Q: What is the starting design, and how does it sit on its target?

The target is flavodoxin from Candidatus Thermoplasmatota: MRILIIYASIHHGNTEKIARAIADEMGADIVKARDVDVEKIKEYDVIGFGSGIYFFKHHKSILNLVDKLPETAKDAFIFSTKGGTPDFINHRALRKKLLSKGFRILSEFSCKGYDTYGILRLIGGINKGKPGVKEIEKAREFARKLKEMLS

The starting design is a 73-residue minibinder: SRRARRLLRELRRKKRRAFRLFRRLVRGGEEVSDEFRELFEEMEELLVELIAEFDSEEVRRRARFLHSFFISI

The predicted pose of the binder on its target:
């Protein structure tokens, strides 16, 4: 079984930290969304998709990548780093696109990430220090549960 | 001051409008509109002005809430 994790991480490396923790736990390959070779996606059985959340959606590089994928019968999982909005909102657009491409969505994960966007830069940001040790451990537990589902 | 109170009232009006749009997004699965984006930019401008001239923990708390609600990175 081959697992690929595709991520976009723009600010502070929040999502990259989570992606690498999941990849390490699962023994998955990891790649940035901008660097994905769409033809090599067929080599993988399970694909993880993750990014920060921008106006209630995953980053456009993740969403646009999924639009370019052929229809498939592969398994997927979704992850994000976020502020205060819940996953049923934040993951809706990506979930819809993946389902429309024939993916089966195994599970979803999120945690808080350090944010200094716009005026937050002037006042020290929010969620400073996150993802930290607790968030990383939750990501590893998520990955272990995914491995259990797949075994 | 009078100017701070005016800015806070304007911010409150825009927040109420943003929450109405948010409820429609939640219920109907509507896409984020240009109106959301415009409201966010307008509210951010108000908060910058409030920080520059009337900085307080209340103003900072409002800024943190706005960003955690509309944008997360």
């Amino acid at each position: 079984m081959r697992i690929l994790i595709i991520y976009a991480s723009i600010h502070h490396g929040n999502t990259e930290k989570i992606a690498r923790a999941i990849a390490d736990e699962m023994g998955a390959d990891i790649v940035k969304a901008r660097d994905v070779d769409v033809e090599k996606i067929k080599e993988y059985d399970v694909i993880g998709f993750g990014s920060g959340i921008y106006f209630f959606k995953h980053h456009k590089s993740i969403l646009n990548l999924v639009d370019k994928l052929p229809e498939t019968a592969k398994d997927a999982f979704i992850f994000s780093t976020k502020g205060g909005t819940p996953d049923f909102i934040n993951h809706r657009a990506l979930r819809k696109k993946l389902l429309s491409k024939g993916f089966r969505i195994l599970s979803e994960f999120s945690c808080k990430g350090y944010d200094t966007y716009g005026i937050l830069r002037l006042i020290g940001g929010i969620n400073k220090g996150k993802p930290g040790v607790k968030e990383i451990e939750k990501a590893r537990e998520f990955a272990r549960k995914l491995k259990e589902m797949l075994s | 001051s009078r100017r701070a109170r005016r800015l806070l009232r304007e911010l409150r009006r825009k927040k109420r409008r943003a929450f109405r749009l948010f409820r429609r997004l939640v219920r109907g699965g509507e896409e984020v509109s240009d109106e959301f984006r415009e409201l966010f930019e307008e509210m951010e401008e108000l908060l910058v002005e409030l920080i520059a001239e009337f900085d307080s923990e209340e103003v900072r708390r409002r800024a943190r809430f706005l960003h955690s609600f509309f944008i997360s990175i």

A: All structures and outcomes here are computed predictions, untested by experiment. The binder has three helices. The first lays Phe22, Leu25 and Val26 on a patch formed by the target's Phe56, Phe88 and Ile89. The second and third reach the target's Phe55 and its stretch from Tyr117 to Ile126. At the binder's C-terminal end, Ser68, Phe70 and Ser72 form backbone hydrogen bonds with the target's Gly84, Phe55 and Ile53, respectively.

Q: The first step is F69W/F70M, in the third helix. What happens?

A: The prediction is about level, so the starting design remains the incumbent, the best so far. Trp69 only grazes the target's Phe56 and Thr85, as Phe69 does. Met70 keeps the backbone hydrogen bond to the target's Phe55 but gives up the contact with Phe56. A backbone bond needs no particular side chain, which may explain the tolerance.

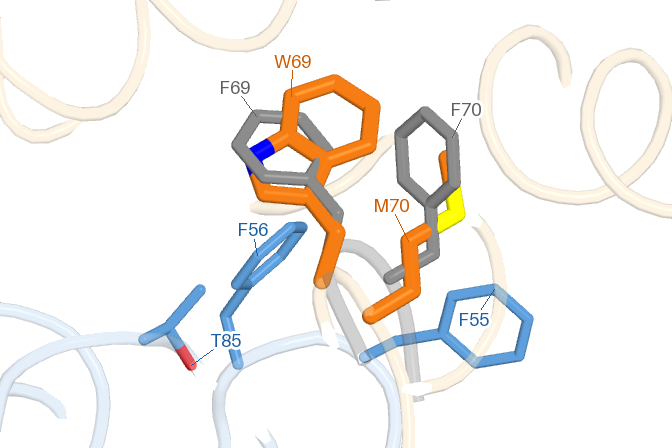
F69W/F70M near the target's Phe55, Phe56 and Thr85, with old side chains gray, new ones orange and target residues blue. The close-ups each come from a single predicted structure, whose polar contacts are dashed; the text follows the consensus of the predictions, so the two can differ.

Q: What about F22A, in the first helix?

A: It is a poorer predicted binder and is dropped. Phe22 rests against the target's Phe56 and Ile89, whereas with alanine the model cannot place the binder reliably. A methyl group presumably leaves too much of that hydrophobic patch uncovered.

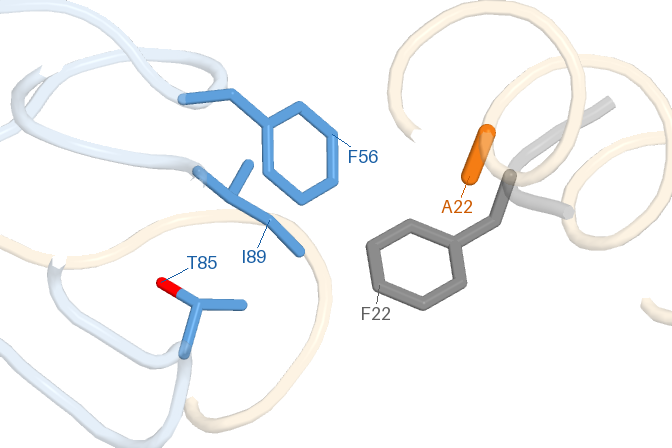
F22A beside the target's Phe56, Thr85 and Ile89.

Q: How does H67Y fare, in the third helix?

A: It is predicted to be harmless, with no real gain, so the incumbent stays. Both rings lie against the target's Tyr117, Ile119 and Leu120, but tyrosine also meets Gly118 and hydrogen-bonds to the backbone of Ile119 instead of Tyr117. The binder's Ser68 and Phe69 gain contacts while its Phe40 and Glu44 lose some, which looks like an even trade.

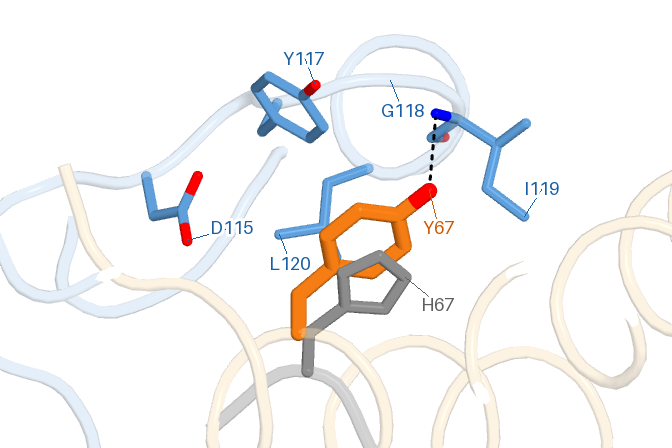
H67Y with the target's Asp115 and Tyr117 through Leu120.

Q: And F36A/I71L, in the second helix and the tail?

A: This pair comes out ahead in the prediction and becomes the incumbent. Phe36 touches the target's Phe56, while the smaller Ala36 meets both Phe55 and Phe56. Leu71 keeps isoleucine's contacts with the target's Phe55 and Tyr117 and adds Tyr54. Elsewhere, the binder's Ile51 reaches Ile119, Phe69 settles on Phe56, and Ser68 adds a hydrogen bond to Gly84. The binder may be fitting the aromatic cluster more closely, though neither edit can be credited alone.

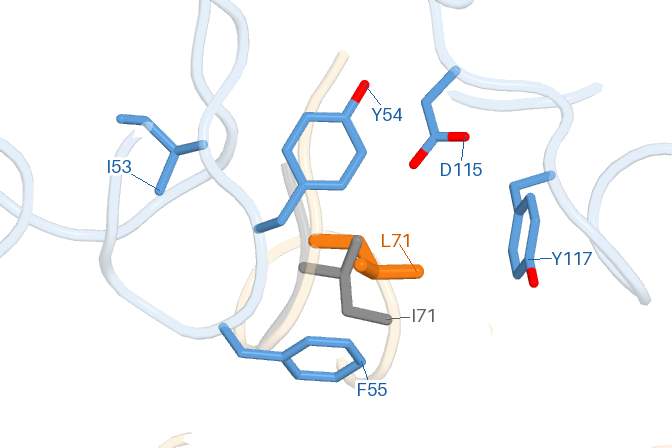
I71L among the target's Ile53, Tyr54, Phe55, Asp115 and Tyr117.

Q: What does F69N do to that design?

A: By the model, it makes the design less likely to bind, so Phe69 stays. The phenyl ring lies on the target's Phe56, whereas asparagine just brushes Thr85, and neighboring Ser68 loses its added bond to Gly84. Given the earlier tolerance of tryptophan in a pair, this position seems to prefer a large aromatic side chain to a small polar one.

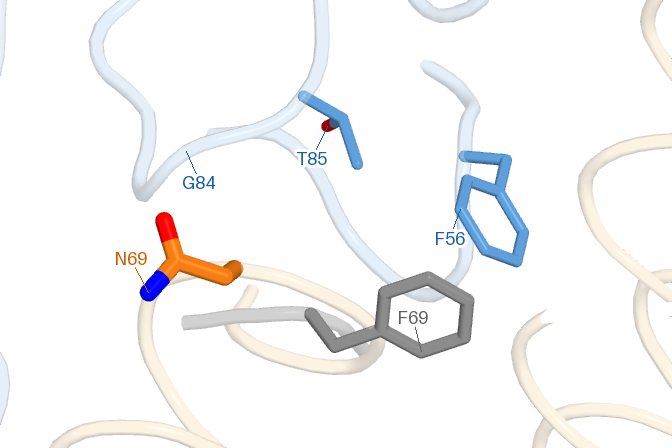
F69N near the target's Phe56, Gly84 and Thr85.

Q: How about V32Y/S72W, in the loop after the first helix and in the tail?

A: The variant comes out behind in the prediction and is set aside. Val32 touches the target's Phe56, but Tyr32 finds no lasting partner. Trp72 keeps serine's backbone bond to Ile53 and spreads further, reaching the target's Gly113, Asp115, Ile126 and Asn127. Meanwhile the binder's Leu25 leaves Ile89, and its Glu31 loses a salt bridge to Lys57. The added bulk may cost more elsewhere than it gains locally, but either edit could be responsible.

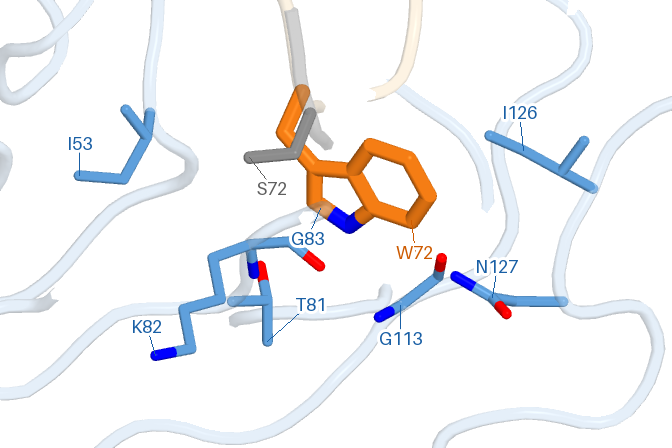
S72W amid the target's Ile53, Thr81, Lys82, Gly83, Gly113, Ile126 and Asn127.

Q: What comes of F22L/A63K, in the first and third helices?

A: This is a far poorer predicted binder, and the incumbent stands. Beforehand, Phe22 covers the target's Phe56, Thr85 and Ile89, and Ala63 sits at the edge of Ile119, Leu120 and Ile123. The variant has no trustworthy placement from which to read contacts. Losing the ring could hurt, as with F22A, and so could putting a charge beside that hydrophobic trio.

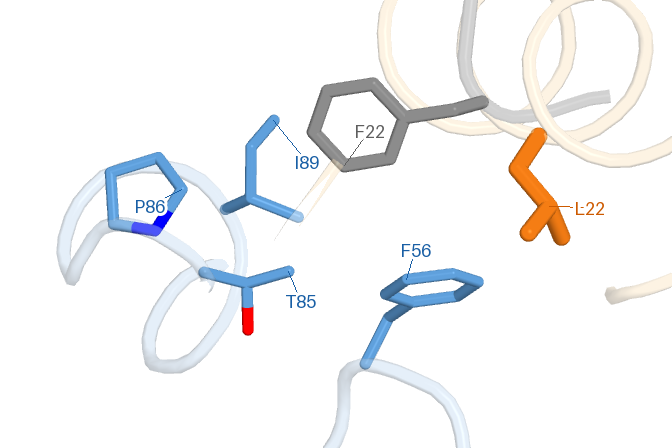
F22L laid onto the earlier design's pose, with the target's Phe56, Thr85, Pro86 and Ile89.

Q: And L21V, in the first helix?

A: The edit is predicted to be harmful and is not kept. Leu21 only skims the target's Phe56, and the shorter valine has no consistent contact. So small a loss hardly explains the result. Valine's weaker preference for helices may contribute.

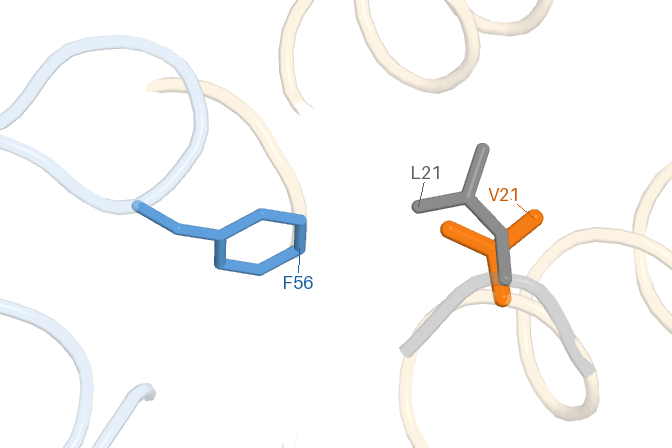
L21V near the target's Phe56.

Q: Where does V32I/A63K land?

A: It lands far behind in the prediction and is discarded. Val32's contact with the target's Phe56 and Ala63's light touch on the hydrophobic trio give way to a complex the model cannot settle. Valine to isoleucine is a mild change, and both pairs containing Lys63 fall steeply. Suspicion therefore rests on the lysine, although it is not tested alone.

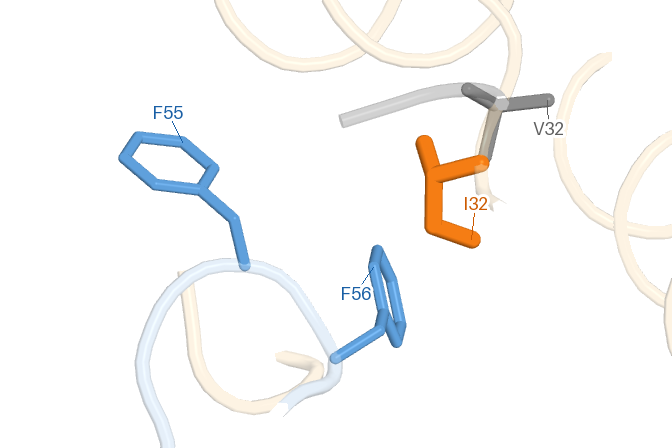
V32I beside the target's Phe55 and Phe56.

Q: What is the effect of S33E, at the start of the second helix?

A: The design is about as likely to bind as before, by the model, so Ser33 stays. Serine hydrogen-bonds to the backbone of the target's Phe55, while glutamate forms a salt bridge with Lys57. The binder's Glu31 loses its own bridge to that lysine, so one acid apparently replaces another. Other contacts shift both ways, with Glu30 reaching the target's Lys96 and His67 leaving Ile119.

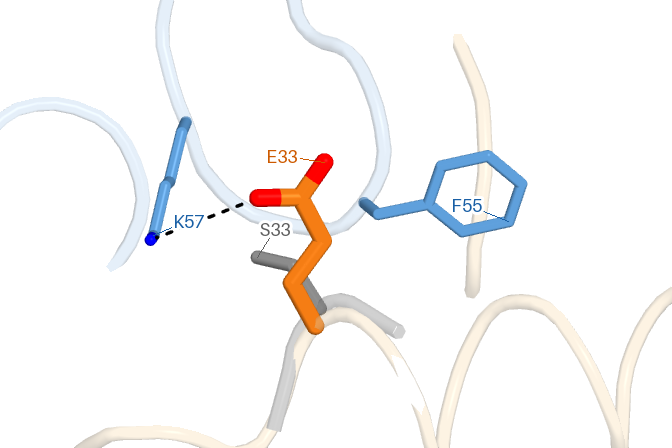
S33E with the target's Phe55 and Lys57.

Q: What about L25Y/A36R, in the first and second helices?

A: The result is a poorer predicted binder, and neither edit is carried forward. Tyr25 repeats leucine's contacts with the target's Phe56, Ile89 and Arg92. Arg36 keeps alanine's contacts with Phe55 and Phe56 and adds a hydrogen bond to the Phe55 backbone, but it brings a positive charge close to the target's Lys57. Repulsion is a plausible cause, though the tyrosine cannot be cleared.

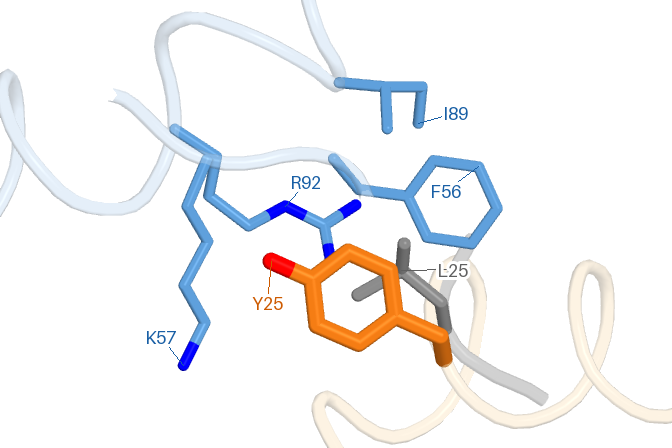
L25Y beside the target's Phe56, Lys57, Ile89 and Arg92.

Q: How does A63L do?

A: It comes out behind in the prediction, so alanine remains. Leucine presses against the target's Ile119, Leu120 and Ile123, which alanine scarcely reaches. However, the binder's Ile51 and His67 both lose Ile119, and the Glu31 salt bridge to Lys57 disappears as Glu30 pairs with Lys96. Leucine may fill the space in a way that displaces its neighbors.

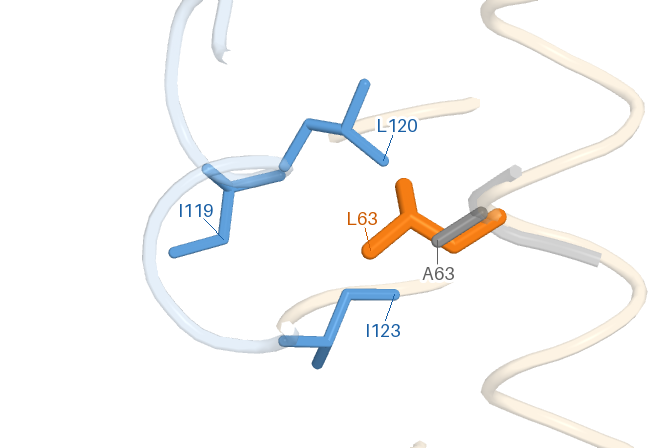
A63L against the target's Ile119, Leu120 and Ile123.

Q: And V48R/H67Y, in the second and third helices?

A: By the model this variant is more likely to bind, and it takes over as the incumbent. Arg48 touches the target's Ile119 as valine does, presumably through the nonpolar part of its side chain. Tyr67 keeps histidine's contacts and hydrogen-bonds to the Ile119 backbone, while the binder's Glu44 loses its bond there and Phe40 leaves Tyr117. The binder's Leu47 also joins in at Ile119. H67Y alone is neutral in the starting design, so the gain could come from Arg48, the combination or the changed background.

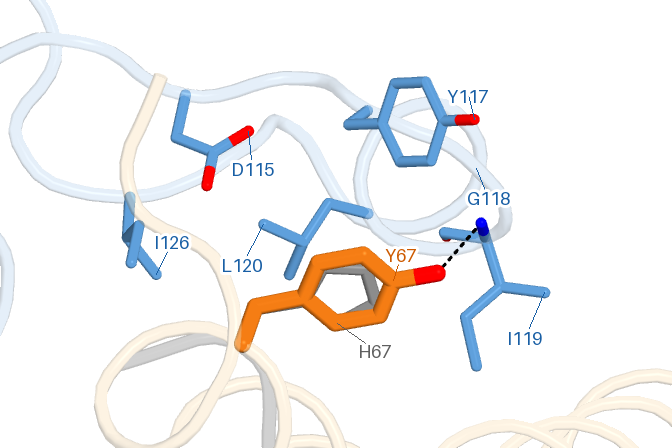
H67Y with the target's Asp115, Tyr117 through Leu120, and Ile126.

Q: What happens with I73P, at the binder's C-terminus?

A: It is predicted to be helpful and is carried forward. Proline keeps isoleucine's contacts with the target's His11, Tyr54 and Tyr117 and gains a backbone hydrogen bond to Asn14. That bond also appears in some losing variants, so it is a doubtful explanation. Proline's ring restricts the backbone and may steady the tail.

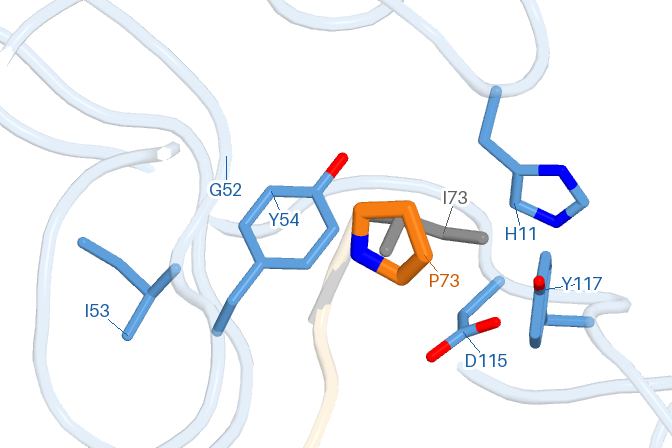
I73P among the target's His11, Gly52, Ile53, Tyr54, Asp115 and Tyr117.

Q: How does A63I fare?

A: It gives a better predicted binder, which becomes the incumbent. Isoleucine turns alanine's glancing touch into full contact with the target's Ile119, Leu120 and Ile123, though the binder's Ile51 loses Ile119. Leucine reaches the same trio yet falls behind, so hydrophobicity alone is not the answer. Isoleucine's branching nearer the backbone may fit better, or the intervening edits, including nearby Tyr67, may have changed the space available.

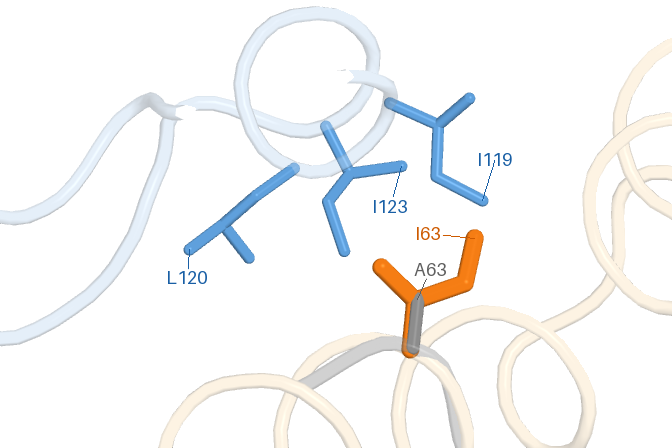
A63I against the target's Ile119, Leu120 and Ile123.

Q: And L71S, in the tail?

A: The design becomes far less likely to bind, by the model, so Leu71 stays. Leucine nestles among the target's Tyr54, Phe55 and Tyr117, whereas serine touches only Ile53. The binder's Pro73 also loses His11, and Phe69 loses Thr85. A small polar side chain probably leaves the aromatic pocket unfilled and loosens the surrounding residues.

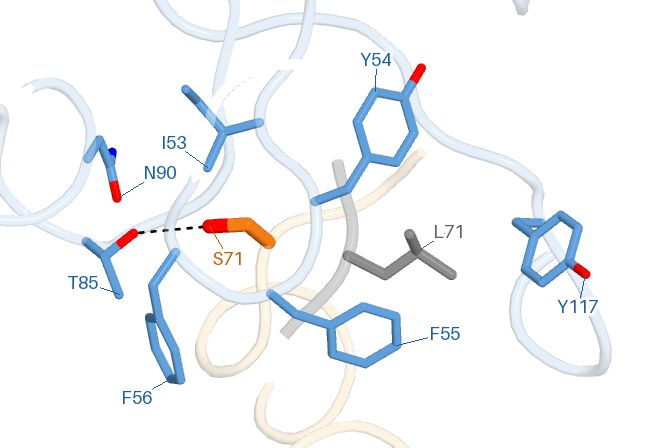
L71S with the target's Ile53 through Phe56, Thr85, Asn90 and Tyr117.

Q: Which design is best overall?

A: The incumbent carrying F36A/V48R/A63I/H67Y/I71L/I73P is a far better predicted binder than the start, and the model is confident in its interface.

Its sequence is: SRRARRLLRELRRKKRRAFRLFRRLVRGGEEVSDEARELFEEMEELLRELIAEFDSEEVRRRIRFLYSFFLSP

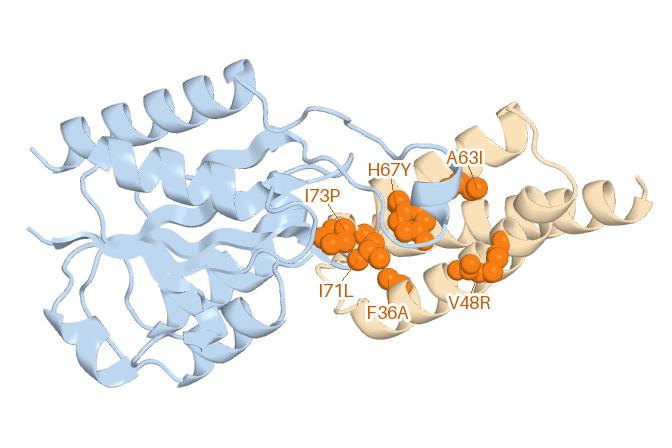
The final complex, with the target pale blue, the binder pale orange and side chains that differ from the start as orange spheres.

Q: What does this target want from a binder?

A: The predictions favor well-fitted hydrophobic cover in three places. The target's Phe56 and Ile89 suit an aromatic ring at binder position 22, supported by Leu25 and an aromatic residue at 69. The pocket of Tyr54, Phe55 and Tyr117 suits leucine at 71, with proline at 73 alongside. The target's Ile119, Leu120 and Ile123 suit isoleucine at 63, in a design with Tyr67 and Arg48. Backbone hydrogen bonds from binder positions 68, 70 and 72 run between these patches.

The predictions disfavor shrinking the side chains at 21 and 22, or placing small polar ones at 69 and 71. On the weaker evidence of paired edits, they also argue against lysine at 63, positive charge near the target's Lys57, and bulky aromatics at 32 and 72. Extra contact seems to pay only when the rest of the interface stays largely in place.